A tryptophan sits in a loop at the site studied here, on a bacterial ATP-grasp domain-containing protein, in the company of other aromatic residues and several acidic ones. The binder is a nanobody (VHH). All structures, contacts and effects on binding described below are inferred by computation, and none has been measured.

Target sequence: MNIIYPSDYFDSSKVDEIFEAEYHSAKERGLPCLLLSTQHVSTGKYKFSKDLEPNSPVIWRGWMLKSDEYKRLSDAVTRNGGNMLVSLEDYLSSHHITGWYKSCEKYTPETNFLKESDDFDQITSQLKWPSYFVKDYVKSLTTSRGSIAENAEEIREIIAAIKQFRGDIEGGISLRKVEDIIKTSERRYFSFRNNVYSSDGIVPELVVEIAQHISSPFFSIDMAENAAGELRLIEIGDGQVSDIKEWNVDKFLKMFLNMH

Starting nanobody: EVQLVESGGGVVQPGGSLRLSCAASGFTLGDFISYWYRQAAGIERELIASISVLGRTSYVDSVKGRFTISRDNSENTMYLQMNSLRAEDTGLYYCAANDPSLMDPDPLYWGQGTLVTVSS

Folding the sequences together gives this model.
Amino acid sequence: MNIIYPSDYFDSSKVDEIFEAEYHSAKERGLPCLLLSTQHVSTGKYKFSKDLEPNSPVIWRGWMLKSDEYKRLSDAVTRNGGNMLVSLEDYLSSHHITGWYKSCEKYTPETNFLKESDDFDQITSQLKWPSYFVKDYVKSLTTSRGSIAENAEEIREIIAAIKQFRGDIEGGISLRKVEDIIKTSERRYFSFRNNVYSSDGIVPELVVEIAQHISSPFFSIDMAENAAGELRLIEIGDGQVSDIKEWNVDKFLKMFLNMH
Amino acid sequence: EVQLVESGGGVVQPGGSLRLSCAASGFTLGDFISYWYRQAAGIERELIASISVLGRTSYVDSVKGRFTISRDNSENTMYLQMNSLRAEDTGLYYCAANDPSLMDPDPLYWGQGTLVTVSS
């Protein structure tokens, strides 16, 4: 198993600070680690810090990549003799909400998918939600405005802000119903090669059930409680671009070893 | 109710100094990576300085030694001290903040920008 970590934005010889603890712990455990300059990902000029082990599985542990960036990374891994564990298809099936929403819709807040050209006034008049959480298929963007809208005009304002500061809308637009989620109850689980792991060794049965809907070999599952104490699926994400949050670094890395 | 609000922009002569401020509300700035970007007319927005959650600073080469990013967690505010200003430093300056736990290279929160004009 090779793990590719991002290098520092300004110094490609150093690991990105956010990944320092994970990178150094992985090296101490004997996992092969490589650095990649994410500054060059958009140009396709990948430089690995080391040669890849031939025919070995490769995972990324780094910043989110757009679909074309991930494809270029996957192609570069293949050209260098490695095998990207998570295919582009599997990456997008977890990274984009449209990849998992339909199979998981009974567990998660109601979501409606739109194009920029759609009639937001008509859509909001049909949905009649008190408010709307607005994002593209991956992420939201906040300026002084915020990502929660109460009407079509505010939805258009949020979309305009996303385009202004990020340059594009990734995939399309999603409107999520705002539920009474207890934010401090949020917990992140990981699934790796069909096994579900938790930071404390306790995996709710519902989380195992949800994981069965997702075919990717490596993804994260964010769960939280609503005001009624019910567990709700907040988000599925690709495991390669998911933070370990409250997890102990060594426990997280054990998922990649025979000791899980 | 999350906001980043820049201030301190203005007109200055070459060789002069300005200090930009960026006040955060609705979140704890010290838990985030803090950034300054600039955008000159007709040019794509450029990351010029960052300060990490742990306080490590980094700069693009064109501003190293002239600009200093800092953060005051008690005031929930970040700063950009700009010295030895040049005509090419003219542009719209944005502060931004990113929650590293989201693993998104694009900042989560953005200010609306403050204009800096270095006139000869």

Numbering runs sequentially along each chain and follows no antibody scheme. At the start, the nanobody's CDR3 lies against that tryptophan, Trp63, and its neighbours. CDR2 meets the target's Phe10, Glu17 and Glu20, while CDR1 and the framework supply further contacts. Each variant is compared with the parent sequence, meaning the best design up to that point.

## Variant 1: D106V

Asp106 in CDR3 forms a salt bridge with the target's Lys139 and rests against its Arg166. With valine here, the nanobody is more likely to bind, by the model, and D106V enters the parent sequence.

Val106 keeps the Arg166 contact but gives up the salt bridge. The binder's Asp104 also loses its bridge to Lys139, and its Gln3 leaves target Ser144. A small hydrophobic group may suit the aliphatic stem of the arginine, and exposed salt bridges often return little once the cost of shedding water is paid.

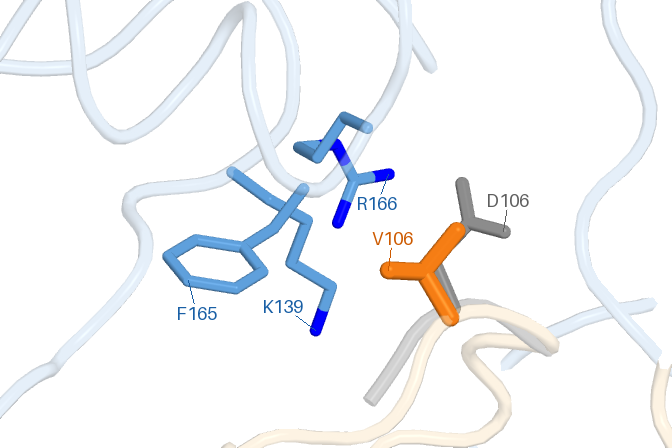
D106V is shown with the old side chain in gray, the new one in orange, and target residues Lys139, Phe165 and Arg166 in blue. These views use one predicted model apiece and draw its polar contacts as dashes; the text counts only contacts that most of the models share.

## Variant 2: S58G

Ser58 in CDR2 lies against the target's Phe10. Removing its side chain makes binding more likely in the model, and the mutation is carried forward.

Gly58 only grazes Phe10, so added contact does not explain the gain. The serine may crowd the ring, or glycine may allow a more comfortable backbone conformation.

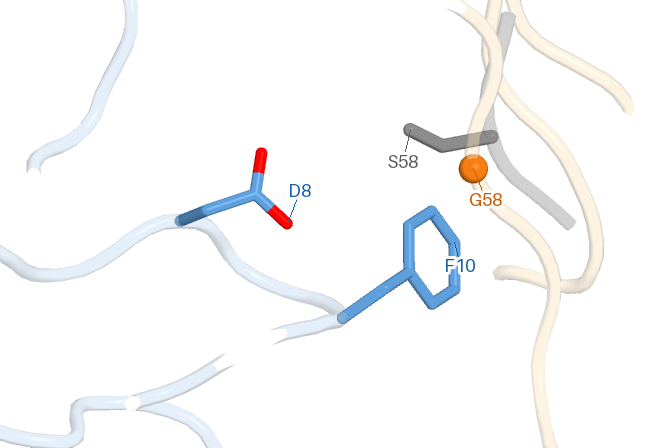
S58G is shown with target residues Asp8 and Phe10.

## Variant 3: G58Y

Tyrosine replaces Gly58, which has just that faint contact with target Phe10. The model rates this variant far less likely to bind, so glycine stays.

Tyr58 presses against the target's Phe10 and Asp8 and hydrogen-bonds to the latter. Elsewhere, the binder's Leu54 gains a backbone hydrogen bond to target Glu17, but framework Leu47 loses Phe10. The bulky ring probably makes its new contacts at the expense of the surrounding fit.

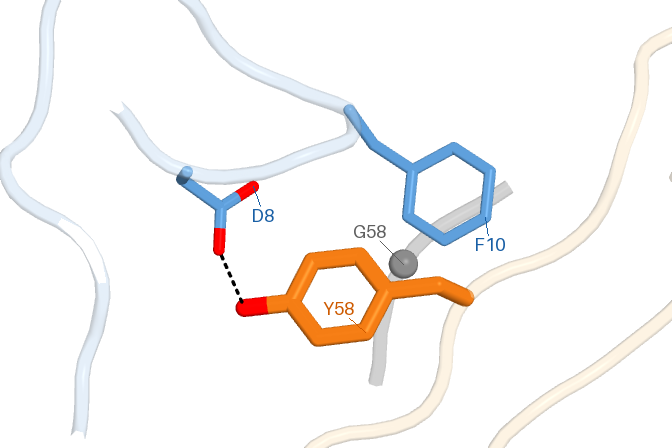
G58Y appears beside the target's Asp8 and Phe10.

## Variant 4: R56S

Arg56 in CDR2 lies along the target's Glu17 and forms salt bridges with both Glu17 and Glu20. Serine leaves the predicted likelihood of binding about the same, and the parent sequence keeps arginine.

Ser56 scarcely reaches Glu17. The lost charge pairs seem to contribute little net benefit, perhaps because water satisfies these groups about as well.

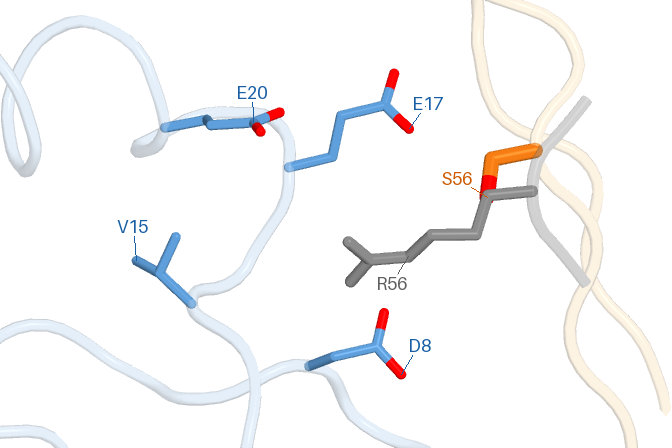
R56S is drawn with target residues Asp8, Val15, Glu17 and Glu20.

## Variant 5: G58A

This mutation adds a methyl group to Gly58, at the edge of target Phe10. By the model, the variant is less likely to bind, and it is set aside.

Ala58 makes fuller contact with the ring. As serine and tyrosine also trail glycine, the likely reading is that the preferred fit leaves little room for a side chain.

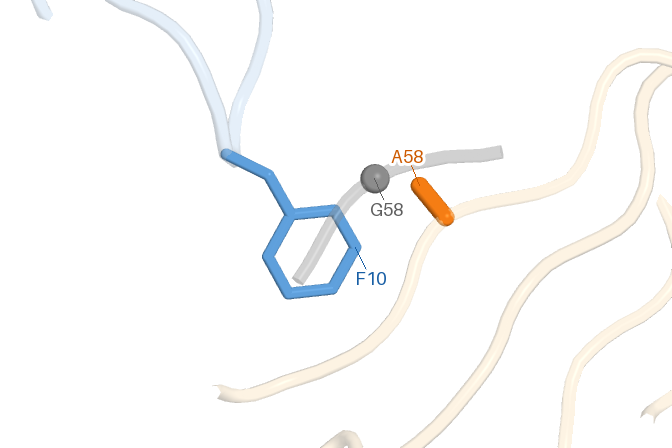
G58A is shown next to the target's Phe10.

## Variant 6: S101R

Ser101 in CDR3, which lightly brushes the target's Asp243, becomes arginine. Binding is computed to be about as likely as before, and serine is retained.

Arg101 rests against Asp243 without forming a salt bridge. Bringing opposite charges near each other does not guarantee a useful pairing.

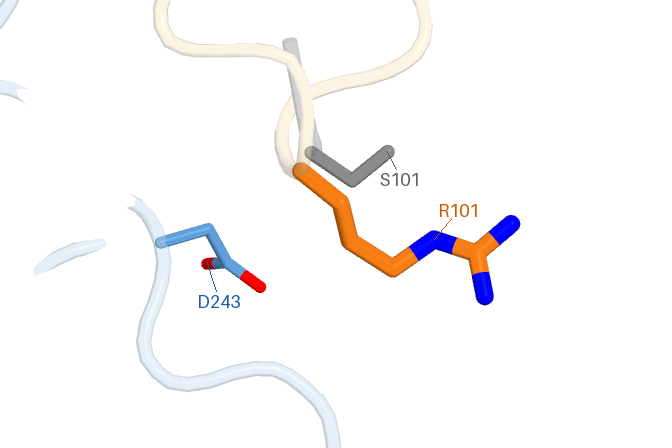
S101R is shown with target Asp243.

## Variant 7: M103G

Met103 in CDR3 nestles among the target's Phe19, Gly62, Val241, Ser242 and Asp243, and its backbone hydrogen-bonds to that of target Met64. The glycine variant is less likely to bind, by the model, and is not kept.

The backbone bond survives, but all the side-chain packing disappears. This suggests that filling the pocket matters, although extra loop flexibility could also carry a cost.

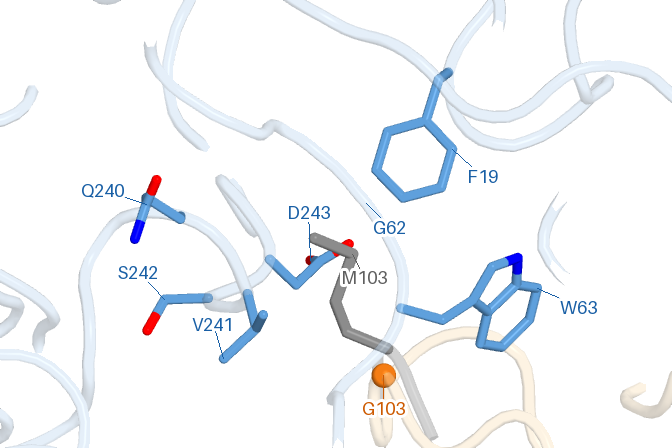
M103G is drawn among target residues Phe19, Gly62, Trp63, Gln240, Val241, Ser242 and Asp243.

## Variant 8: Y59L

Leucine replaces Tyr59, a CDR2 residue in marginal contact with target Phe10. The predicted chance of binding is essentially unchanged, so tyrosine remains.

Leu59 is just as peripheral, which probably explains the tolerance. A backbone hydrogen bond appears between the binder's Leu102 and target Lys139, with no evident benefit.

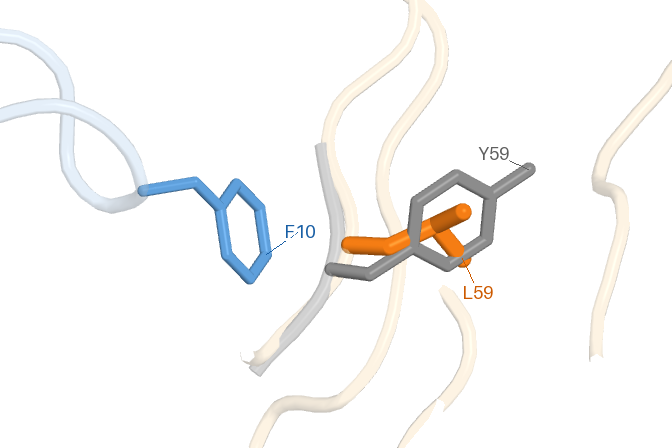
Y59L appears with the target's Phe10.

## Variant 9: S52A

Ser52 in CDR2 hydrogen-bonds to the target's Glu17, and alanine removes its hydroxyl. The model finds the variant about equally likely to bind, and the parent sequence stands.

Ala52 still touches Glu17. The backbone of binder Leu54 gains a hydrogen bond to that glutamate, and binder Arg56 gains one to the backbone of target Val15. These may offset the lost bond.

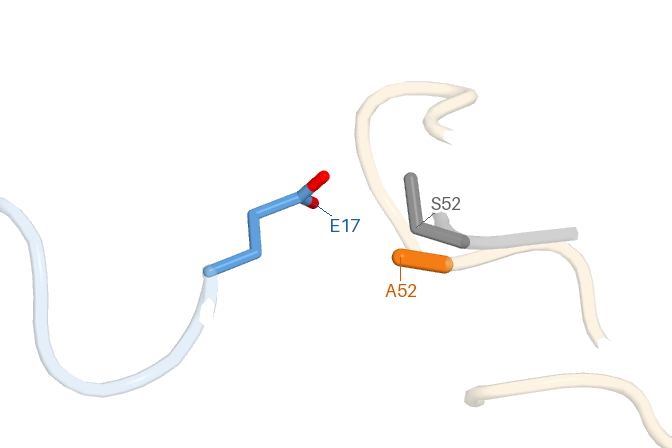
S52A is shown beside target Glu17.

## Variant 10: S52G

The same Ser52, hydrogen-bonded to target Glu17, now becomes glycine. This variant is more likely to bind, by the model, and becomes the parent sequence.

Gly52 hardly contacts Glu17, but the backbones of the binder's Val53 and Leu54 both hydrogen-bond to it. Binder Ile33 also reaches target Trp63, while Arg56 in CDR2 loses its salt bridge to Glu17. Removing the side chain plausibly lets the glutamate settle against the loop backbone more fully than either serine or alanine allows.

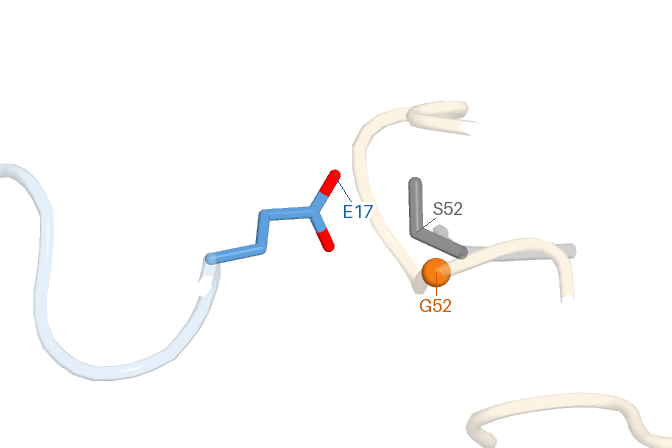
S52G is shown beside target Glu17.

## Variant 11: D104E

Asp104 in CDR3 touches the target's Met64 and forms a salt bridge with its Arg166. Lengthening it to glutamate makes no clear difference to predicted binding, and aspartate stays.

Glu104 only skims target Trp63, Met64 and Arg166, while binder Leu108 gains contact with target Phe165. Either that contact compensates or the salt bridge is worth little.

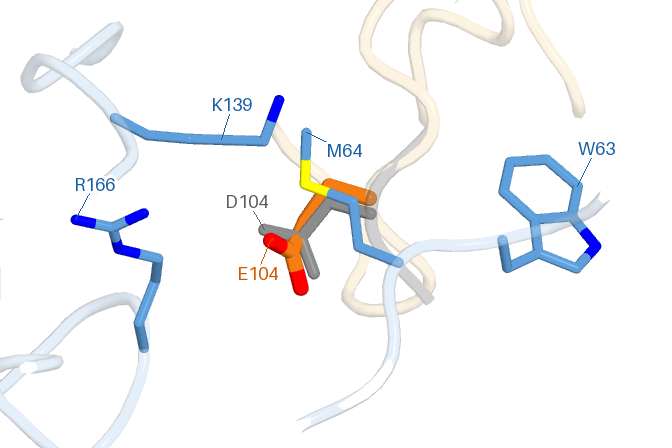
D104E is drawn with target residues Trp63, Met64, Lys139 and Arg166.

## Variant 12: D31S

Asp31 in CDR1, which has no stable contact with the target, is changed to serine. The modelled likelihood of binding holds level, and the mutation is not adopted.

Ser31 finds no lasting partner either, consistent with a position outside the interface.

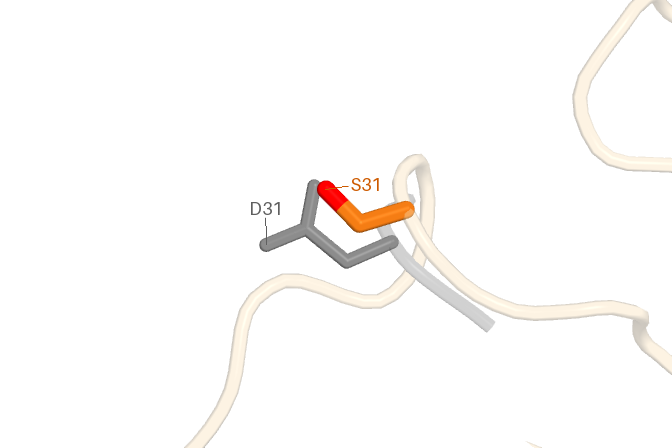
D31S is shown with no target residue close enough to be drawn.

## Variant 13: G58I

Isoleucine puts a branched side chain where Gly58 skirts the target's Phe10. The result is far less likely to bind, by the model, and glycine is kept.

Ile58 contacts Phe10, but binder Leu47 loses both target Tyr9 and Phe10, and binder Val53 loses its backbone bond to target Glu17. Framework Arg45 gains hydrogen bonds to the target backbone at Gln164 and Phe165 and leans on Phe165. Such scattered changes suggest that bulk at position 58 shifts the whole nanobody.

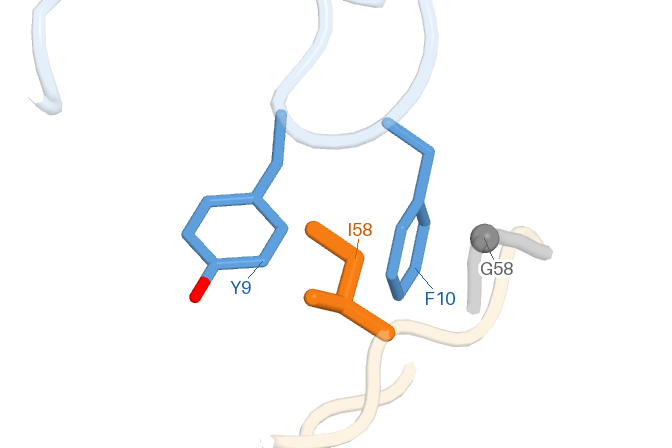
G58I appears with the target's Tyr9 and Phe10.

## Variant 14: M103N

Polar asparagine replaces Met103 in the target pocket formed by Phe19, Gly62 and Val241 through Asp243. The model makes binding less likely, so methionine remains.

Asn103 keeps the backbone bond to target Met64, touches Phe19, Val241 and Asp243, and adds hydrogen bonds to the backbones of Gly62 and Val241. Binder Arg45 engages target Gln164 and Phe165, while binder Ile33 loses target Trp63. Together with the glycine result, this suggests that the pocket prefers a long nonpolar side chain, and that the new hydrogen bonds do not repay burying an amide.

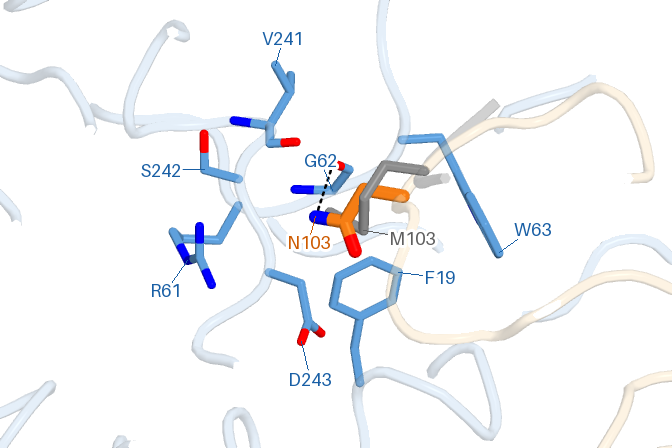
M103N is drawn among target residues Phe19, Arg61, Gly62, Trp63, Val241, Ser242 and Asp243.

## Variant 15: L108K

Leu108 in CDR3 rests on the target's Thr142. With lysine, the nanobody is about as likely to bind, by the model, and leucine is retained.

Lys108 makes only glancing contact with target Thr143. The leucine's packing appears dispensable, and the new charge can probably stay in water.

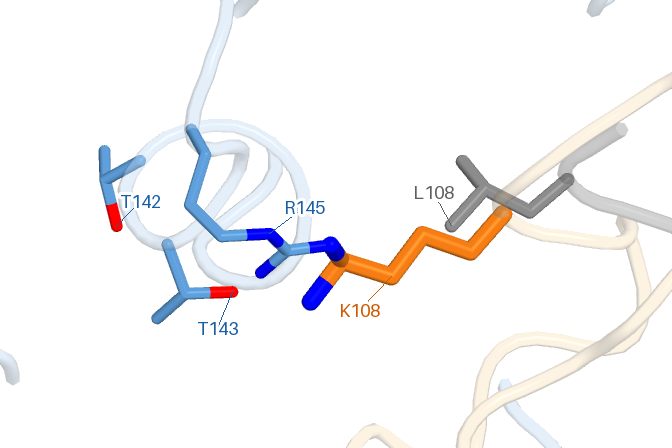
L108K is shown with target residues Thr142, Thr143 and Arg145.

## The best design

The top-ranked design carries S52G/S58G/D106V and is far more likely to bind than the start, by the model. Its interface is predicted with confidence.

Final sequence: EVQLVESGGGVVQPGGSLRLSCAASGFTLGDFISYWYRQAAGIERELIASIGVLGRTGYVDSVKGRFTISRDNSENTMYLQMNSLRAEDTGLYYCAANDPSLMDPVPLYWGQGTLVTVSS

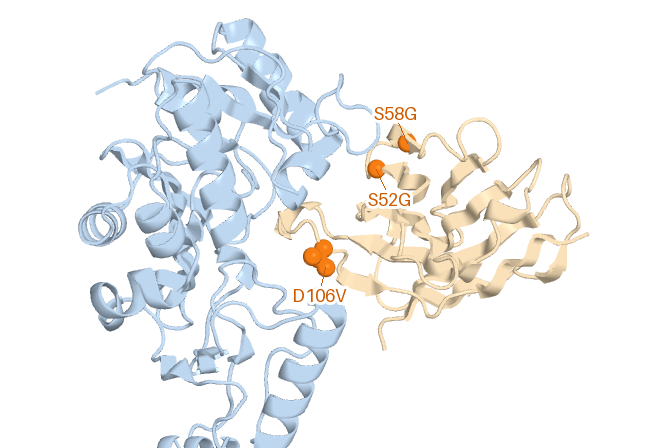
The final complex is shown with the target in pale blue, the binder in pale orange, and the side chains that differ from the start as orange spheres.

## What this target wants

The predictions favor a long hydrophobic side chain at binder position 103, where methionine fills the pocket by target Phe19 and Val241 and its backbone pairs with target Met64. At 106 they favor valine over aspartate against target Arg166. Other nonpolar contacts, not tested by mutation, surround these: binder Ile33 and Pro105 on target Trp63, binder Ile33 and Pro100 on target Ile18, and binder Leu47 on target Tyr9 and Phe10.

In CDR2, the predictions favor leaving room. Glycine at 52 appears to let target Glu17 reach the loop backbone, and glycine at 58 to accommodate target Phe10. Binder positions 31, 56, 59, 101, 104 and 108 each tolerate the one substitution tried, even where a salt bridge is lost. The changes to avoid are a side chain at 58, especially a bulky one, and a tiny or short polar residue at 103, even when the substitution brings new hydrogen bonds.